The target is a PqqD family protein from Alphaproteobacteria.

Target sequence: MRGYTMDRFDPATLIASDPEVVGCTLGDGSALLNLRTNIYYSLNEVGSFVWNAVGEPVPFAHLVERVCTQFGAPAEVVESDLTHLVRKLDAAGLVQCTLQ

Starting antibody Fv, with heavy (HC) and light (LC) chains each numbered sequentially: VH: QITLKESGPTLVKPTQTLTLTCTVSGFSHPYDDDHWIRQPPGKALEWLGVIEGDGITAYNAAFMSRLTITKDNSKNQVVLTMNNMDPVDTATYYCARSEDGRNYLPYWGQGTLVTVSS VL: DIQMTQSPSSLSASVGDRVTITCKASQDISNYLAWYQQKPGKAPKLLIYDATNLHTGVPDRFSGSGYGTDFTFTISSLQPEDIATYFCQQDEMYPLTFGQGTKLEIK

Modelled complex:
């Protein structure tokens, strides 16, 4: 959904998959269907890793750490890229972002 | 000064797979989104899907079983693959780009007419 | 999906006339509406975004207004080069959807 912001997340913000989204593994990535909108999404390898990690609520800071470890990338780049990714997932109704 | 150009076959037979490539030239922002849109002759534009700068791909439900959109950032190419073509899929196919966080389309390719016929 | 309904479907007007085209969304899209011009054999050209903002390089005889579900596109003084099809697009949510177009001719 249009209108998302690129504001940084509070490190403690909990990111979790939305219960109205059906997901499955497809090759190295994931296929997602938002049951409220009937829009089909495909995620690449990094997006799939993030999606699987948020199956249970996870703080944004921990998500950054996990992506850094898995893909061997600098934390600064990962935080920026993950902010974009999670904001778009949130705007699409695929995840829930909860401060606290 | 972004330029988009579609390339690929102009004639395909029913049941064949269409592959179109959109080549993006010029300076662009890393998180811009690339869309595929088609226009059947004399009809309204139909949005097919998008690949976003962060790698999320979204598809119009009407086409989702037949569509794949991929992007190779090293080549500045966006590829549309559409399976099981039918004569009703005859249309001009456009690639277009929106800026990150926007869904209006200031940048369009010239379009390529794809005819699906026996 | 958000349906976009334009009226009229075609319009014939003289050079210098004021031309008005309307677009109605099937649900509230706030100001997330764009207008395009498309000439035969050419790609669409963005004219107006966010319902009212002229895109760079677009002549000021073009304007847009509206909010929510009802939107209006106006050419204040029609020029010969304005012969084209005009259509709206909602950009609130996927799938992006377009009006069926208004074909504008000079009589």

All structures and binding effects described here are computed predictions, not measurements.

## Round 1: HC 100 and 101

Q: What do HC D100G and G101N do in CDR-H3?

A: The pair is computed to be strongly unfavorable. HC Asp100 originally forms a salt bridge with target Lys88 and hydrogen bonds with target Tyr4 and His84, while the HC Gly101 backbone also bonds to Tyr4. The variant cannot be placed reliably, perhaps because it loses the carboxylate. The starting sequence remains the working design.

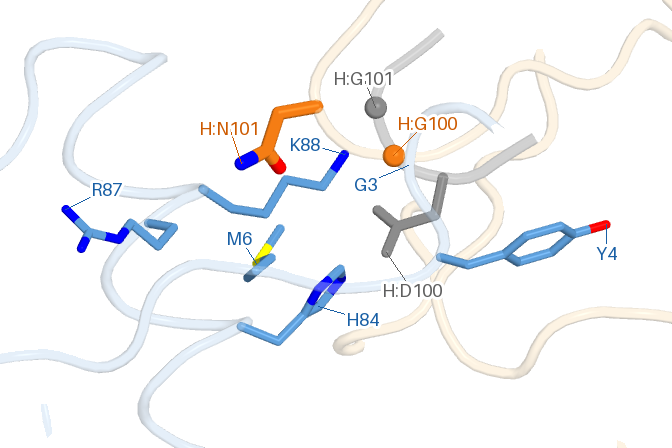
HC D100G and G101N near target Tyr4, His84 and Lys88, with old side chains gray, new ones orange and target residues blue. Each close-up shows one of several predicted models, with close polar atoms joined by dashes; the text goes by what most predictions agree on, which may be fewer bonds.

## Round 2: HC 31 and 54

Q: How do HC Y31I in CDR-H1 and D54Q in CDR-H2 fare?

A: Binding is far less likely, by the model. HC Tyr31 normally hydrogen-bonds to target Asp81 and rests against His84, while HC Asp54 contacts target Leu85 and pairs with Lys88. Both holds on this helix change at once, and no dependable complex emerges.

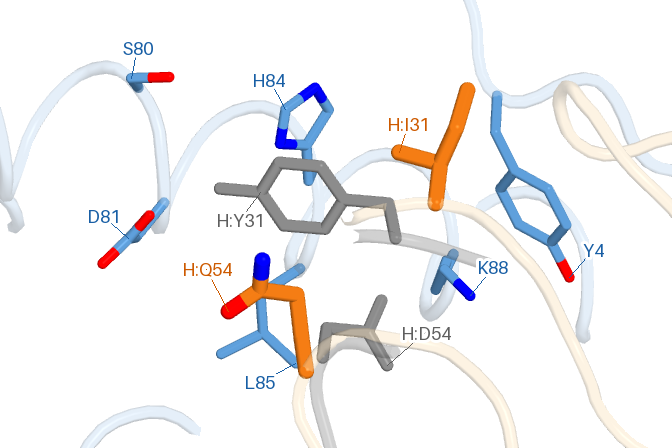
HC Y31I and D54Q beside target Asp81, His84, Leu85 and Lys88.

## Round 3: HC 57 and LC 91

Q: What about HC T57Q with LC D91R in CDR-L3?

A: The predicted effect is negative. HC Gln57 keeps the backbone hydrogen bond to target Ser42 and adds packing there. However, the salt bridges from LC Asp91 and Asp50 to target Arg2 disappear, and LC Arg91 only grazes the target. Repulsion between the arginines is a plausible cause.

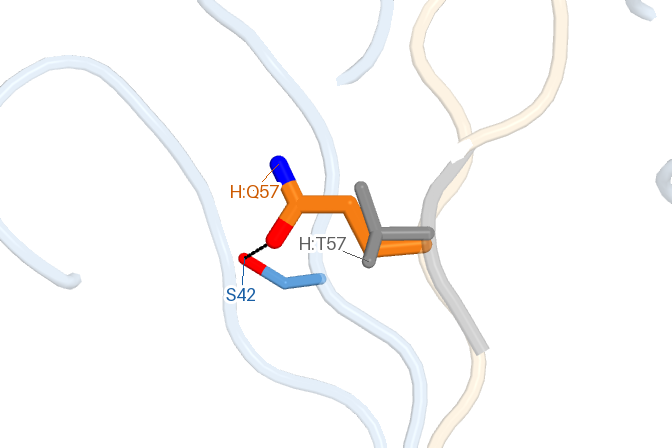
HC T57Q beside target Ser42.

## Round 4: HC 104

Q: Does HC Y104K in CDR-H3 matter?

A: It is computed to be roughly neutral and is not kept. HC Tyr104 only brushes target Arg2, and lysine finds no lasting partner. The salt bridge between HC Asp54 and target Lys88 also goes, at little apparent cost.

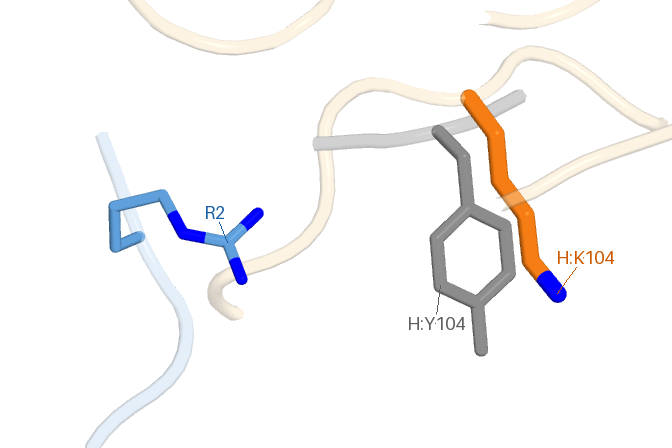
HC Y104K near target Arg2.

## Round 5: HC 31

Q: What happens with HC Y31L alone?

A: The predicted effect is strongly negative. Leucine offers neither a hydroxyl for target Asp81 nor a flat ring for His84, and the variant has no trustworthy binding mode. Hydrophobicity alone seems insufficient here.

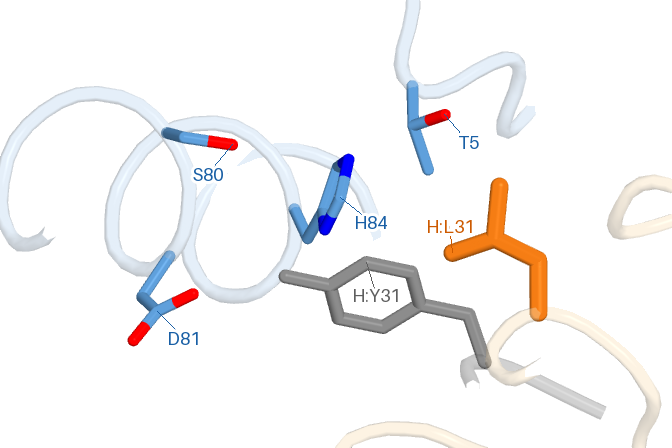
HC Y31L near target Asp81 and His84.

## Round 6: HC 53 and 55

Q: How does CDR-H2 respond to HC G53A and G55N?

A: The variant is much less likely to bind, by the model. HC Gly53 barely reaches target Lys88, and HC Gly55 skims target Ser42 and Asn44, yet replacing them leaves the complex uncertain. These light contacts do not explain the loss; the loop may need backbone angles that glycine adopts most easily.

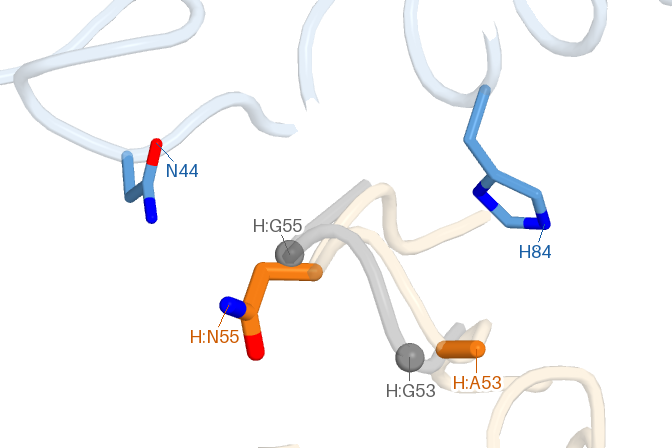
HC G53A and G55N with target Asn44 and His84.

## Round 7: HC 58 and LC 91

Q: What follows from HC A58M in CDR-H2 plus LC D91M?

A: Together they are computed to be highly unfavorable. HC Ala58 sits against target Tyr41, and LC Asp91 pairs with target Arg2. Methionine may crowd the first site and cannot supply the charge at the second, but there is no reliable structure to check.

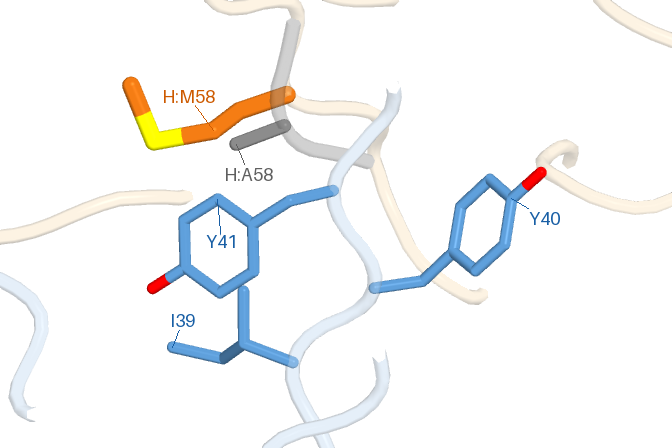
HC A58M beside target Ile39, Tyr40 and Tyr41.

## Round 8: HC 102

Q: What does the charge reversal HC R102E do in CDR-H3?

A: The predicted effect is positive, and this becomes the working design. HC Arg102 puts a positive charge near target Arg2, whereas glutamate forms a salt bridge with it. Turning repulsion into attraction probably explains the gain, though HC Asp54 also picks up packing and a hydrogen bond with target His84.

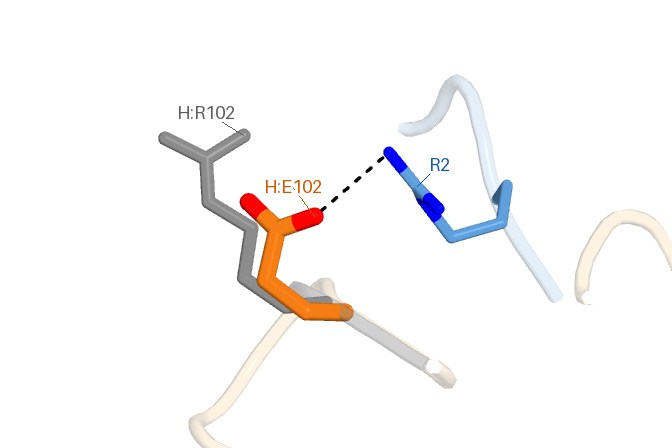
HC R102E beside target Arg2.

## Round 9: HC 56

Q: How does HC I56L in CDR-H2 compare?

A: It is computed to be unfavorable. HC Ile56 nestles among target Tyr41, Leu43, Leu85, Lys88 and Leu89. Leucine, equal in size but branched differently, misses Leu85, which suggests that shape matters in this largely hydrophobic patch.

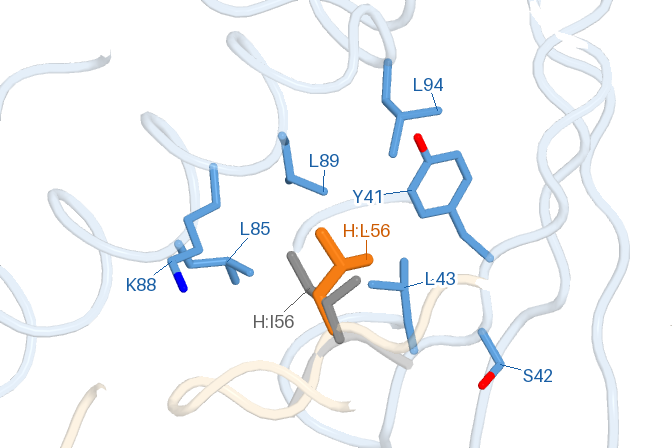
HC I56L among target Tyr41, Leu43, Leu85 and Leu89.

## Round 10: LC 91 and 92

Q: What comes of LC D91Q and E92F in CDR-L3?

A: By the model, binding becomes less likely. Target Arg2 loses its salt bridge to LC Asp91 and its backbone hydrogen bond to LC Glu92, and neither replacement holds a contact. Its packing against HC Asn103 and LC Tyr32 also goes, suggesting that the acidic loop helps position the target's N-terminus.

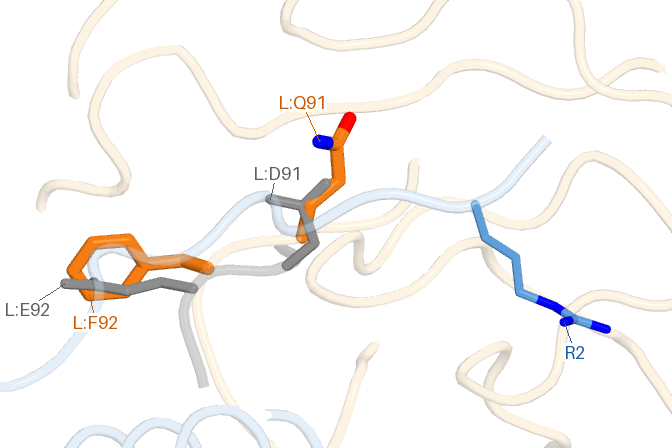
LC D91Q and E92F near target Arg2.

## Round 11: HC 31

Q: What is the effect of HC Y31D?

A: It is computed to be very unfavorable. Aspartate still touches target His84 but loses the hydrogen bond to Asp81, whose negative charge may repel it. HC Asp54 also loses its hold on target His84 and Leu85.

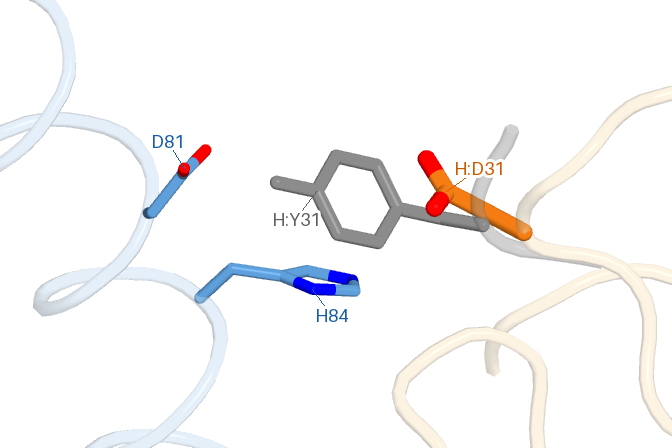
HC Y31D beside target Asp81 and His84.

## Round 12: HC 54 and 103

Q: How do HC D54T and N103D perform together?

A: The design is more likely to bind, by the model, and both substitutions carry forward. HC Thr54 retains packing with target His84, Leu85 and Lys88 but drops the His84 hydrogen bond. In CDR-H3, HC Asp103 lies against target Arg2 as asparagine does, now with a complementary charge that may help. Elsewhere, contacts with target Met1 appear while hydrogen bonds to Arg2 and Tyr4 vanish, so the source of the gain is unclear.

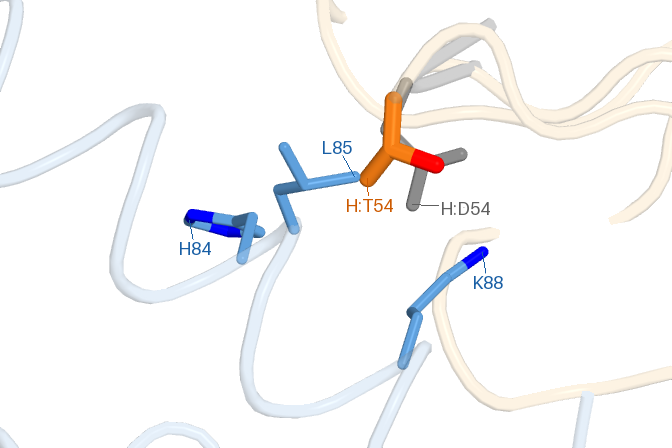
HC D54T beside target His84, Leu85 and Lys88.

## Round 13: HC 54 and 56

Q: What if HC T54W is combined with I56V?

A: The predicted effect is sharply negative. Both original residues contact target Leu85 and Lys88, and the variant finds no convincing placement. Tryptophan may be too bulky against the helix, valine may underfill the hydrophobic patch, or both.

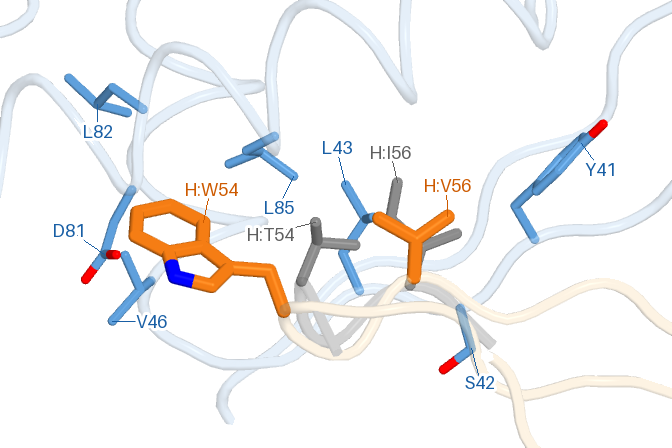
HC T54W and I56V near target Tyr41, Leu43 and Leu85.

## Round 14: HC 58

Q: How does HC A58Y fare by itself?

A: Binding is much less likely, by the model. Alanine's methyl group fits against target Tyr41, whereas tyrosine leaves the binding geometry unresolved. A large ring plausibly disrupts the flanking backbone hydrogen bonds, from HC Thr57 and Tyr59 to target Ser42 and Tyr40.

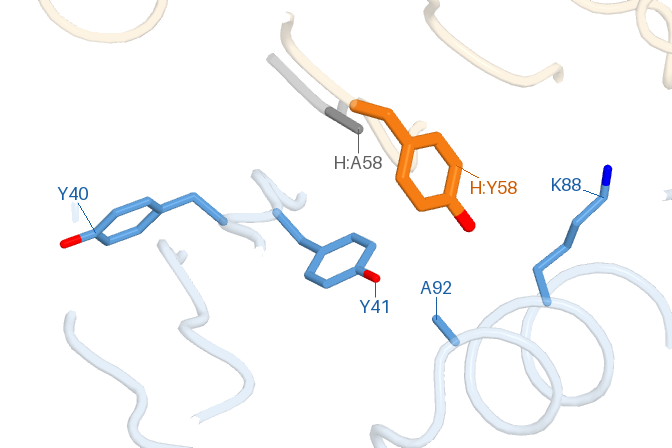
HC A58Y near target Tyr40 and Tyr41.

## Round 15: HC 58 and LC 50

Q: What results from HC A58E with LC D50Q in CDR-L2?

A: This pairing is computed to be strongly unfavorable. It enlarges the residue facing target Tyr41 and removes a charge that pairs with target Arg2. Either could contribute, and the new contacts cannot be assigned with confidence.

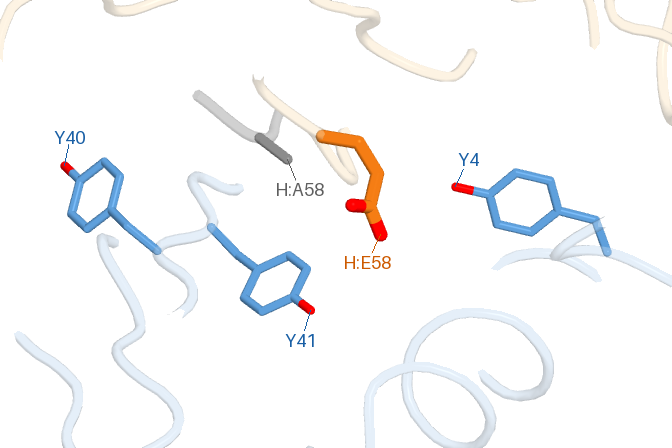
HC A58E near target Tyr4, Tyr40 and Tyr41.

## Round 16: HC 101

Q: What does HC G101R change?

A: The predicted effect is about neutral, so the working design keeps glycine. Where glycine hardly meets the target, arginine lies against target Tyr4 and Met6 and hydrogen-bonds with Arg2 and Tyr4. HC Ile56 and LC Tyr94 lose their contacts with target Met1, which may offset these additions.

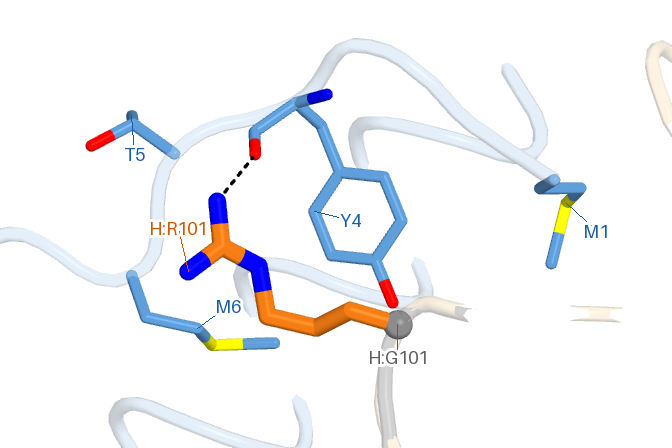
HC G101R with target Met1, Tyr4 and Met6.

## Round 17: HC 31 and 56

Q: Where do HC Y31W and I56L lead?

A: They are computed to be favorable, and both enter the working design. HC Trp31 gives up tyrosine's hydrogen bonds to target Ser80 and Asp81, but rests against Asp81 and His84 and hydrogen-bonds to the latter. HC Leu56 lacks isoleucine's contacts with target Met1 and Leu85, while HC Tyr59 gains a hydrogen bond to target Ser42. Since I56L alone is unfavorable in an earlier background, tryptophan is the likelier contributor.

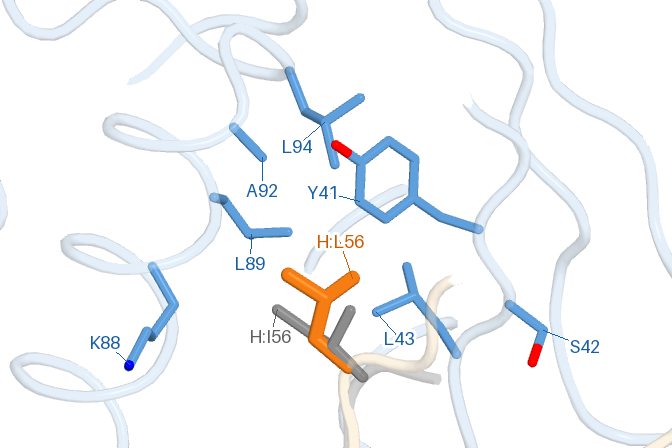
HC I56L among target Tyr41, Leu43, Lys88 and Leu89.

## Round 18: HC 101 and LC 32

Q: What happens with HC G101W plus LC Y32E in CDR-L1?

A: The predicted effect is positive, and both are kept. Unlike glycine, HC Trp101 spreads across target Tyr4, Met6, Arg87, Lys88 and Ala91. LC Glu32 loses tyrosine's packing with target Arg2 and only grazes Met1. HC Glu52 and Thr54 stop packing against target Lys88, and HC Asp100 loses its bond to target Tyr4. Burying the indole may outweigh these losses, though neither substitution is tested alone.

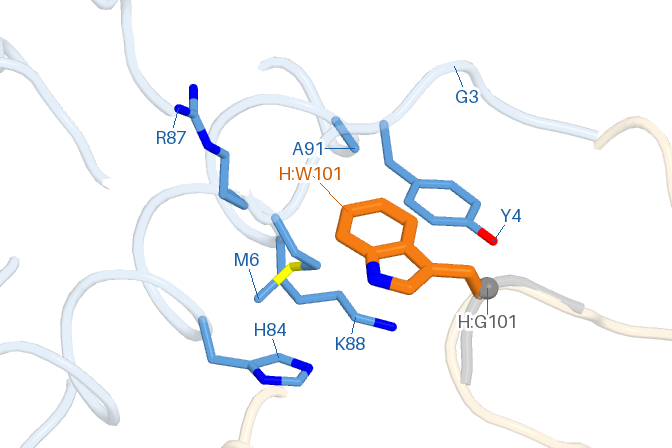
HC G101W among target Tyr4, Met6, Arg87, Lys88 and Ala91.

## The resulting design

The round 18 design is the best overall and, by the model, far more likely to bind than the start. It carries HC Y31W, D54T, I56L, G101W, R102E and N103D, plus LC Y32E, and its interface is predicted with confidence.

Final sequence: VH: QITLKESGPTLVKPTQTLTLTCTVSGFSHPWDDDHWIRQPPGKALEWLGVIEGTGLTAYNAAFMSRLTITKDNSKNQVVLTMNNMDPVDTATYYCARSEDWEDYLPYWGQGTLVTVSS VL: DIQMTQSPSSLSASVGDRVTITCKASQDISNELAWYQQKPGKAPKLLIYDATNLHTGVPDRFSGSGYGTDFTFTISSLQPEDIATYFCQQDEMYPLTFGQGTKLEIK

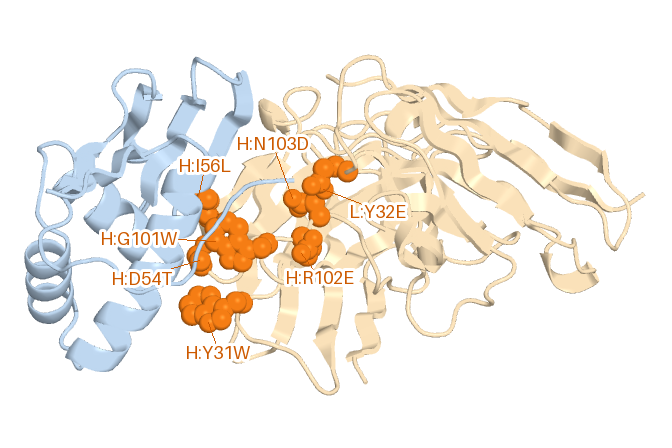
The whole final complex, with the target pale blue, the binder pale orange and side chains that differ from the start as orange spheres.

## What this target wants

The predictions favor an interface carried mainly by the heavy chain. Along the target helix, they favor an aromatic ring at HC 31 against Asp81 and His84, a compact residue at HC 54, and HC Asp100 paired with target Lys88. HC 101 has room for a large side chain, with tryptophan spanning the helix and the N-terminal loop.

Along the target strand, HC 57 and 59 supply backbone hydrogen bonds, and HC Tyr59 and framework Met64 lie against target Tyr40. The models prefer a small alanine at HC 58 and isoleucine or leucine at HC 56, facing target Tyr41, Leu43 and Leu89. Around target Arg2 they favor acidic residues, as at HC 102, HC 103 and LC 91, with HC Asp103 making the salt bridge in the final complex.

The predictions argue against non-aromatic residues at HC 31, bulk at HC 58 and positive charge at HC 102. Paired substitutions also suggest caution about replacing HC Gly53, Gly55 or Asp100, or removing the light-chain aspartates near target Arg2.